# Edits to a nanobody against a Dyadobacter CHRD domain-containing protein

The target was a CHRD domain-containing protein from Dyadobacter, possibly a single domain of it: MAFSCDDHVVPEEPTEEPVTAFTSTSAGLAFNLVIYNYTFGSLGMVPVMEHGIVRVNADVNSVGILPTVDDKKIISNEAAAVKIFGVFEVVTPELKKIYYRPYAILENGNVIYGNVNSIISNP

The starting nanobody, numbered sequentially like the target, was: QVQLVESGGGSVQAGGSLRLSCAASGSTSNIYIMGWFRQAPGKEREGVAALYVDTGETYYANSVKGRFTVSLDNAKNTVYLQMNSLKPEDTALYYCAAFVLVSRDPKYEIPSVYWGQGTQVTVSA

Structure prediction before any mutation:
Amino acid sequence: MAFSCDDHVVPEEPTEEPVTAFTSTSAGLAFNLVIYNYTFGSLGMVPVMEHGIVRVNADVNSVGILPTVDDKKIISNEAAAVKIFGVFEVVTPELKKIYYRPYAILENGNVIYGNVNSIISNP
Amino acid sequence: QVQLVESGGGSVQAGGSLRLSCAASGSTSNIYIMGWFRQAPGKEREGVAALYVDTGETYYANSVKGRFTVSLDNAKNTVYLQMNSLKPEDTALYYCAAFVLVSRDPKYEIPSVYWGQGTQVTVSA
């Protein structure tokens, strides 16, 4: 006769905690516009209060510039969702090399960025 | 928000014509530019033609100047692309785009781009 009190707690599969993250970022020139596209790959539990593109205009020979929310923001009018978004700005003569990345400001104040890319605006 | 529905795609022989339509619905009063883009297999999406809604000014890619005409019917909120003298290299999925400029604060603007689903144009030699 064997008595066993198996208080075995098999761990549940780890609770997936989705995070707000971007999967792609690109830009193109068309007409007199710079058009940015970016994609949320996932959204976390903390609401996104604002999202869009941050960008810095820099010299054509510049390297390694990382735009932040303290730089120019191009803000989307759409609510965050797992999909592709687009925003734009008008090309002006002073635009040379644009460093850009997507950003999201969360309700808790955290800022999430995607990968930085650059595009040369035809001078 | 803006919804766009394209129509008018199809197959034609080189030298033929097609007319694409893009009907806009929703919050259309802030549309700044209506444009046409295309993407051929293995190529990047490129701008084809655009129209500034407030001025009527138009822009065309060099590859389509003189052959394509963009126009707007404000009463129907519909932009058109008349494509004449079509060439096999015009074969692509054609997208309508609406460039919306919304201002919540008179000091700055909130630009957004809305895309249609695309309509296929195939031009055979």
């Amino acid at each position: 006769m064997a008595f066993s009190c198996d208080d075995h707690v098999v761990p549940e599969e780890p609770t997936e905690e989705p995070v707000t993250a971007f999967t792609s970022t690109s830009a193109g020139l068309a007409f007199n516009l710079v058009i940015y596209n970016y994609t949320f790959g996932s959204l976390g539990m903390v609401p996104v209060m604002e999202h869009g593109i941050v960008r810095v205009n820099a010299d054509v020979n510049s390297v390694g510039i990382l735009p932040t929310v303290d730089d120019k923001k191009i803000i989307s009018n759409e609510a965050a969702a797992v999909k592709i978004f687009g925003v734009f700005e008008v090309v002006t003569p002073e635009l040379k090399k644009i460093y850009y990345r997507p950003y999201a400001i969360l309700e808790n104040g955290n800022v999430i960025y995607g990968n930085v890319n650059s595009i040369i605006s035809n001078p | 928000q803006v919804q766009l529905v394209e129509s008018g795609g199809g197959s034609v022989q080189a030298g033929g014509s097609l007319r694409l339509s893009c009907a806009a619905s929703g919050s259309t009063s802030n549309i700044y530019i209506m444009g046409w883009f295309r993407q051929a297999p293995g190529k990047e999406r490129e701008g084809v033609a655009a129209l500034y809604v407030d001025t009527g000014e138009t822009y065309y890619a060099n590859s389509v100047k003189g052959r394509f005409t963009v126009s707007l019917d404000n009463a129907k909120n519909t932009v058109y692309l008349q494509m004449n003298s079509l060439k096999p290299e015009d074969t692509a999925l054609y997208y309508c785009a609406a460039f919306v400029l919304v201002s919540r604060d008179p000091k700055y603007e909130i630009p957004s781009v809305y895309w249609g689903q695309g309509t296929q144009v195939t031009v055979s030699a």

All structures and changes in binding described here came from computation, not experiment.

1. The first mutant changed phenylalanine 99 to isoleucine in the binder's CDR3 loop. The phenyl ring had rested against Leu33, Ile35 and Phe88, three hydrophobic residues on the target's strands. The mutant was predicted to be a far worse binder than the starting design, which remained the incumbent. It could not be placed reliably on the target, so its contacts were unknown. Isoleucine is also hydrophobic, but it probably could not cover this patch as a broad, flat ring did.

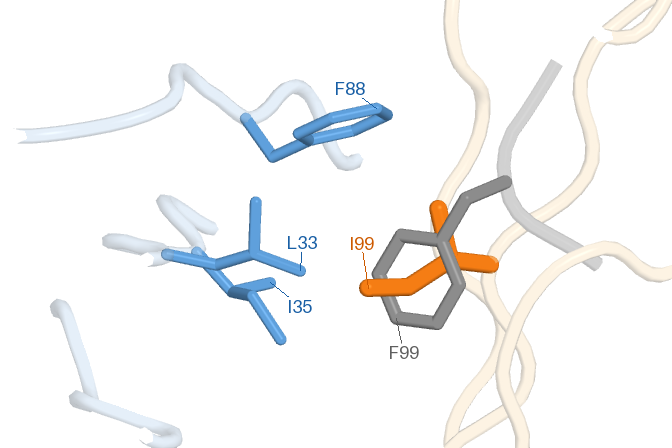
Phenylalanine 99 to isoleucine, with the old side chain in gray, the new one in orange and the target's Leu33, Ile35 and Phe88 in blue. Dashes in these pictures mark polar contacts in a single prediction; the text follows the consensus of the predictions, so the two can differ.

2. The next mutant combined tyrosine 32 to isoleucine, in CDR1, with phenylalanine 99 to leucine. Both rings had touched the target's Phe88, and Phe99 had also met Leu33 and Ile35. With these edits, the modelled interaction was undermined. No dependable arrangement of the complex emerged. Removing two aromatic neighbours of Phe88 was a plausible cause, although the cost could not be divided between the edits.

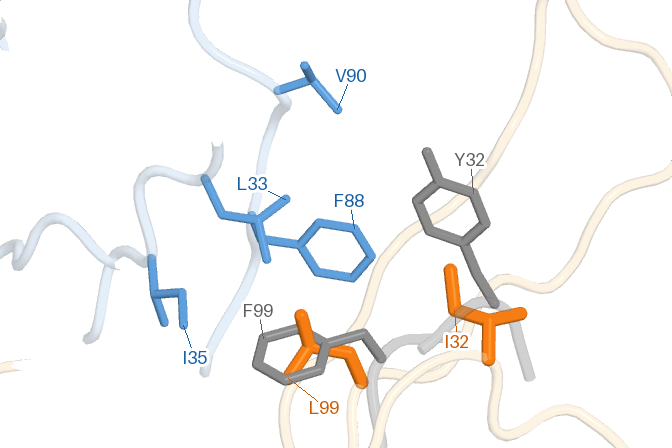
Phenylalanine 99 to leucine and tyrosine 32 to isoleucine, beside the target's Leu33, Ile35, Phe88 and Val90.

3. Changing phenylalanine 99 to tyrosine added a hydroxyl to the ring that lay against the target's Leu33, Ile35 and Phe88. Predicted affinity worsened sharply. The binder's position became uncertain, perhaps because the hydroxyl found neither room nor a hydrogen-bond partner among these nonpolar side chains. Burying a polar group without a partner generally costs energy.

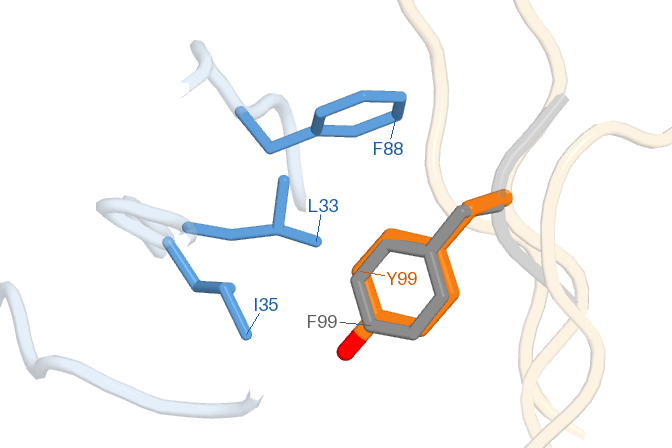
Phenylalanine 99 to tyrosine, with the target's Leu33, Ile35 and Phe88.

4. This mutant carried phenylalanine 99 to tryptophan and valine 102 to glutamine, both in CDR3. Phe99 had covered the hydrophobic patch, whereas Val102 had only grazed the target's Asn77. The predictions suggested that the pair rendered the binder far less potent at binding than the incumbent. No trustworthy bound structure resulted. The larger indole may have been too bulky for the patch, but a contribution from the glutamine could not be excluded.

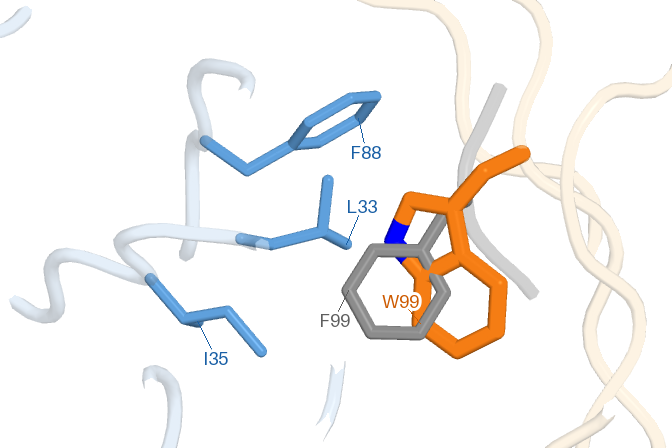
Phenylalanine 99 to tryptophan, with the target's Leu33, Ile35 and Phe88.

5. In CDR2, tyrosine 52 to aspartate was paired with tyrosine 59 to valine. Tyr52 had hydrogen-bonded to Asn32 in a target loop, and Tyr59 had leaned on the adjacent Phe31. Following these edits, the binder was expected to bind much more weakly. Its contacts could not be assigned with confidence. Both replacements were shorter and may have failed to reach the loop, and aspartate also brought a charge, though neither edit was tested alone.

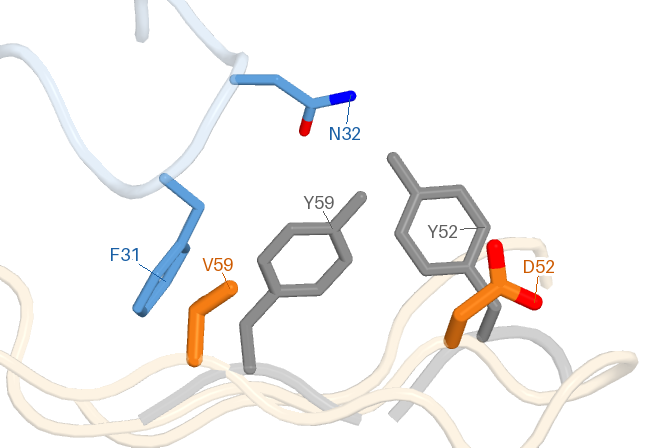
Tyrosine 59 to valine and tyrosine 52 to aspartate, near the target's Phe31 and Asn32.

6. The edit of isoleucine 110 to arginine altered a CDR3 residue that had lain against Ser76 and Asn77 in a target loop. The complex was predicted to form more readily, and this mutant became the incumbent. Arg110 kept the contact with Asn77 and met the target's Ile75 in place of Ser76. Arginine probably suited this boundary between nonpolar and polar surface, since its long carbon stem can lie along a hydrophobic residue while its charged tip stays hydrated.

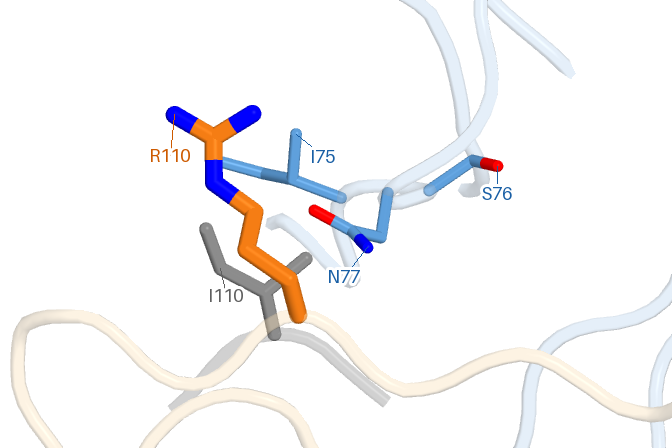
Isoleucine 110 to arginine, with the target's Ile75, Ser76 and Asn77.

7. A reversion, arginine 110 to isoleucine, came together with valine 113 to threonine. Arg110 had touched the target's Ile75 and Asn77, while Val113 had made a backbone hydrogen bond with Gly86 and nestled against Gly86, Val87 and Phe88. This variant was computed to be a far worse binder than the incumbent. Ile110 retained only Asn77, and Thr113 lost the backbone bond and merely brushed Phe88. Among other shifts, the binder's Ser112 lost its bond to the Asn77 backbone, and its Tyr32 moved from the target's Phe88 to Val90. The reversion presumably surrendered the earlier gain, and the size of the loss suggested that a hydroxyl was also unwelcome at position 113.

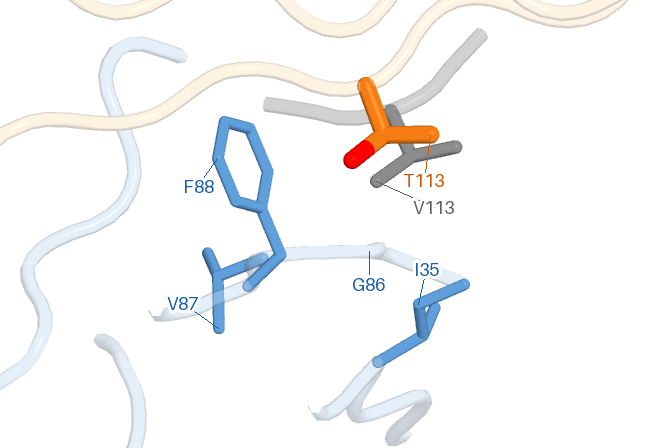
Valine 113 to threonine, with the target's Ile35, Gly86, Val87 and Phe88.

8. Two CDR3 neighbours were changed at once, proline 111 to isoleucine and serine 112 to tyrosine. Pro111 had sat against the target's Ile74 and Phe88, and Ser112 had hydrogen-bonded to the backbone of Asn77. Owing to these edits, the predicted interaction was severely undermined. The mutant had no well-defined placement on the target. Two larger side chains may have crowded a stretch of CDR3 that needed to approach closely.

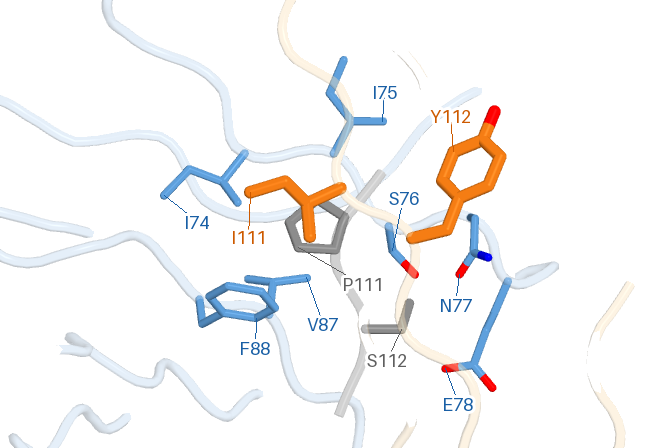
Proline 111 to isoleucine and serine 112 to tyrosine, with the target's Ile74 through Glu78, Val87 and Phe88.

9. Changing arginine 110 to glycine removed the side chain that had reached the target's Ile75 and Asn77. Computed affinity worsened. Gly110 made only a glancing contact with Ile75, and a new hydrogen bond from the binder's Tyr114 to Asn77 did not make up the difference. The result fitted the idea that arginine supplied useful packing, although glycine may also have loosened the loop.

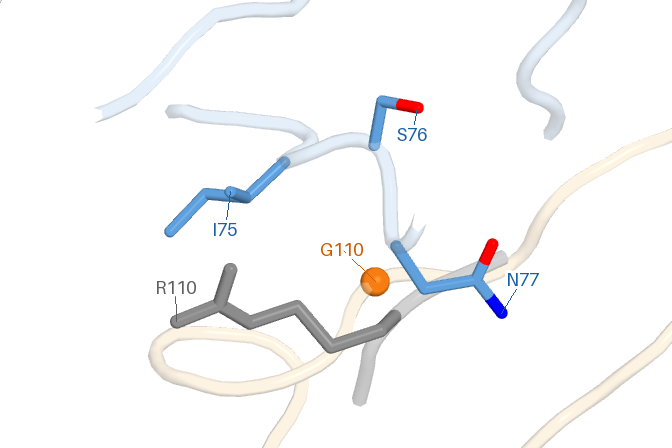
Arginine 110 to glycine, with the target's Ile75, Ser76 and Asn77.

10. Serine 112 to tyrosine was then tried alone, at the residue that had bonded to the backbone of the target's Asn77. In the prediction, it rendered the binder far less potent at binding than the incumbent. Tyr112 lay against Asn77 and Glu78, but the hydrogen bond was gone. Contact from a large ring apparently could not replace the bond made by a small residue. This edit could thus have accounted for the loss in mutant 8, leaving the effect of Ile111 unresolved.

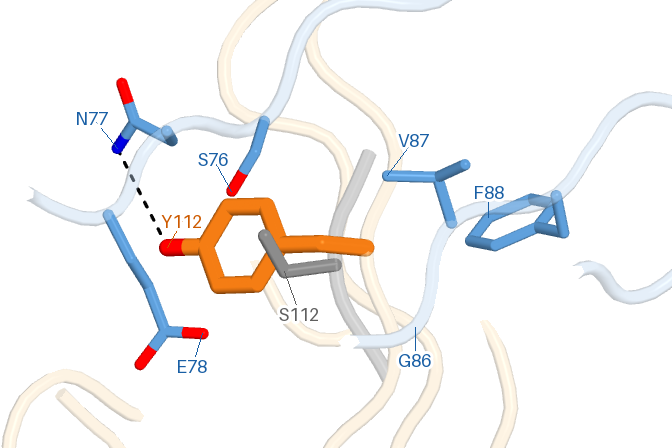
Serine 112 to tyrosine, with the target's Ser76 through Glu78 and Gly86 through Phe88.

11. Phenylalanine 99 to valine put a small, branched side chain where the ring had met the target's Leu33, Ile35 and Phe88. After this edit, the binder was predicted to bind far more weakly. No reliable complex was obtained, and valine was probably too short to span the patch. With smaller aliphatic and larger aromatic replacements all faring poorly, the site appeared to select for both the shape and the nonpolar character of phenylalanine.

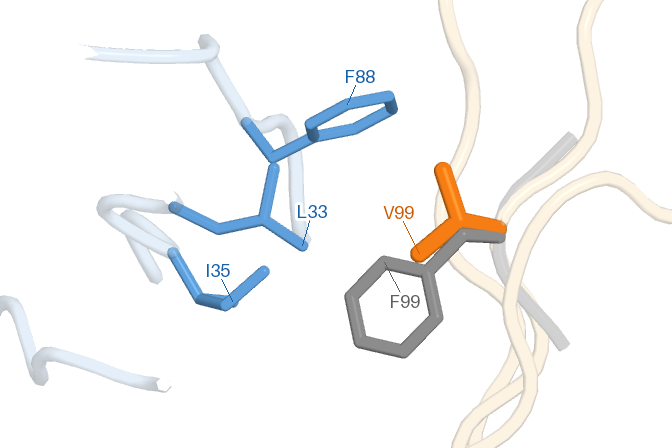
Phenylalanine 99 to valine, with the target's Leu33, Ile35 and Phe88.

12. This mutant joined tyrosine 59 to phenylalanine with glutamate 109 to valine. Tyr59 had rested on the target's Phe31, and Glu109, in CDR3, had scarcely reached Ile75. The complex was expected to form about as readily as before, and the incumbent was retained. Phe59 touched both Phe31 and Asn32, while Val109 made no lasting contact. Unless the two effects cancelled, neither the hydroxyl at position 59 nor the charge at 109 seemed to matter much.

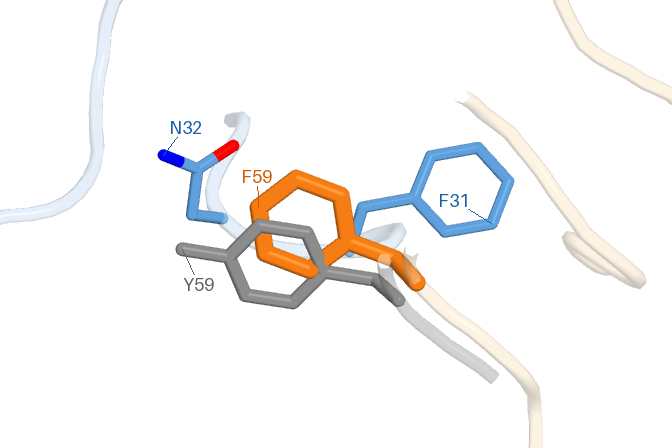
Tyrosine 59 to phenylalanine, with the target's Phe31 and Asn32.

13. Proline 106 to methionine was combined with glutamate 109 to leucine in CDR3. Pro106 had made no consistent contact with the target, and Glu109 had only skimmed its Ile75. The variant was predicted to be a better binder than the incumbent and replaced it, carrying Arg110 along. Met106 still lacked a steady contact, and Leu109 touched Ile75 just as lightly. Nearby, the binder's Pro111 gained a backbone hydrogen bond with the target's Asn77, while Ser112 traded its own bond to Asn77 for contact with Glu78. The edited residues' contacts did not explain the gain, which may have come from a change in loop shape caused by either edit or both.

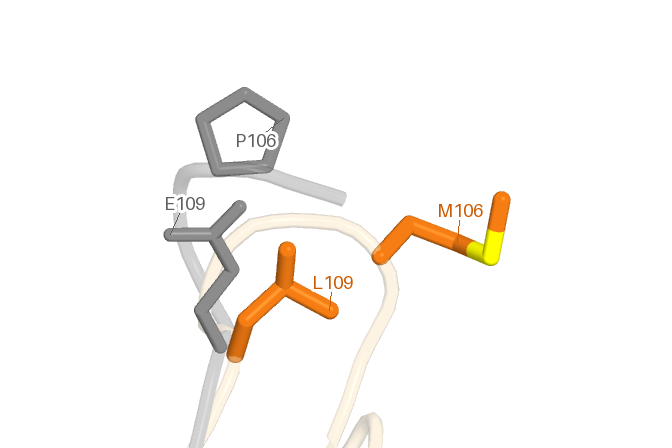
Glutamate 109 to leucine and proline 106 to methionine, with no target residue near enough to be drawn.

14. Leucine 109 to isoleucine moved the branch point of a side chain that had lightly touched the target's Ile75. Modelled affinity worsened. Ile109 had no persistent contact with the target, but losing so faint a touch was a thin explanation. Branching next to the backbone may have suited the loop less well, which would also fit the lack of gain in the mutant carrying Val109.

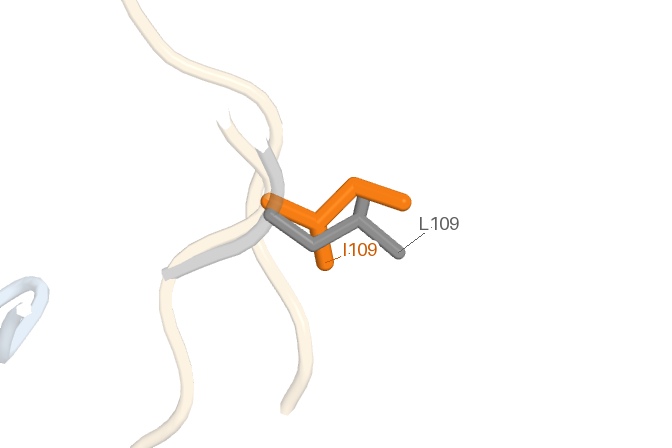
Leucine 109 to isoleucine, with no target residue close enough to appear.

15. Tyrosine 32 to leucine replaced the CDR1 ring that had lain against the target's Phe88. Following this edit, the binder was computed to bind more weakly. Leu32 only grazed Phe88, and the binder's Ser112 left Glu78 and regained its bond to the Asn77 backbone. An aromatic ring probably offered Phe88 more surface than an aliphatic chain could, in keeping with mutant 2.

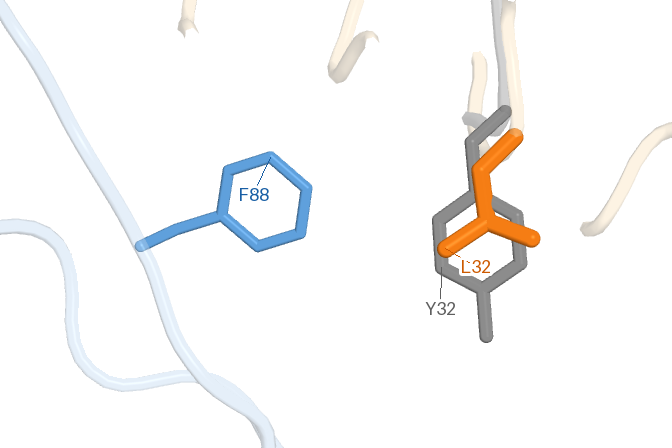
Tyrosine 32 to leucine, with the target's Phe88.

16. Proline 111 to alanine altered a residue that had touched the target's Ile74, Val87 and Phe88 and shared a backbone hydrogen bond with Asn77. The edit was predicted to render the binder more potent at binding, and the mutant became the incumbent. Ala111 stayed against Phe88 and now formed backbone hydrogen bonds with Ile75 and Phe88. The binder's Lys107 gained a backbone bond with the target's Lys73, while Tyr108 and Leu109 settled against Lys73 and Lys72, respectively. In exchange, the binder's Leu101 left Phe88, and Val102 and Arg110 left Asn77. Unlike proline, alanine has a backbone NH to donate and readily adopts a strand conformation, which probably let CDR3 pair with the target's strand.

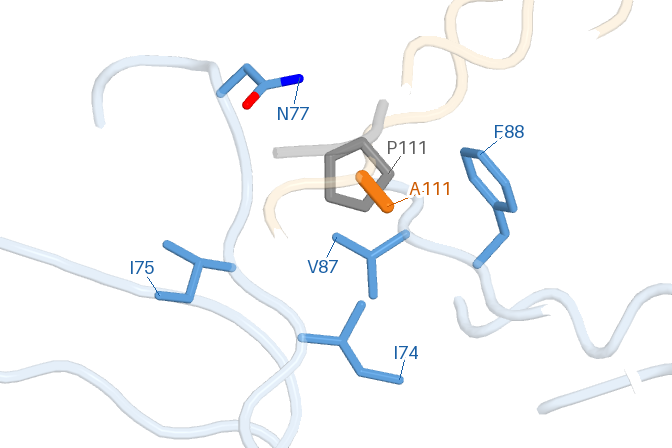
Proline 111 to alanine, with the target's Ile74, Ile75, Asn77, Val87 and Phe88.

The best design overall was mutant 16, which carried proline 106 to methionine, glutamate 109 to leucine, isoleucine 110 to arginine and proline 111 to alanine. It was predicted to bind far better than the starting nanobody, through a confidently modelled interface.

Its sequence was: QVQLVESGGGSVQAGGSLRLSCAASGSTSNIYIMGWFRQAPGKEREGVAALYVDTGETYYANSVKGRFTVSLDNAKNTVYLQMNSLKPEDTALYYCAAFVLVSRDMKYLRASVYWGQGTQVTVSA

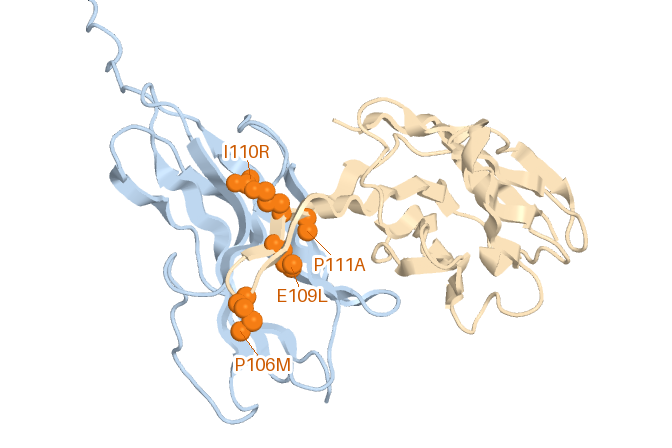
The whole final complex, with the target in pale blue, the binder in pale orange and the side chains that differ from the start as orange spheres.

Against this target, the predictions favored a binder that kept its aromatic contacts. Phenylalanine at position 99 covered the target's Leu33, Ile35 and Phe88, and tyrosine at 32 gave Phe88 a second ring. At the target's Phe31 and Asn32, the binder's Tyr52 and a ring at 59 seemed worth keeping, with either tyrosine or phenylalanine apparently serving at 59. The binder's Ile33, Phe37, Ala50 and Tyr114 also lay in the interface but were never varied.

The predicted gains all came from CDR3, which in the best design ran along the target's Lys73 to Ile75, held by backbone hydrogen bonds from binder positions 107, 109 and 111. Here the predictions favored leucine at 109 (introduced together with Met106), a long arginine at 110, a small alanine with a free backbone NH at 111, a hydrogen-bonding serine at 112 and, less directly, a nonpolar valine at 113. They disfavored every mutant lacking Phe99, along with aliphatic residues at 32, shortening 52 and 59 together, isoleucine at 109, glycine at 110, a bulky ring at 112 and probably a polar side chain at 113.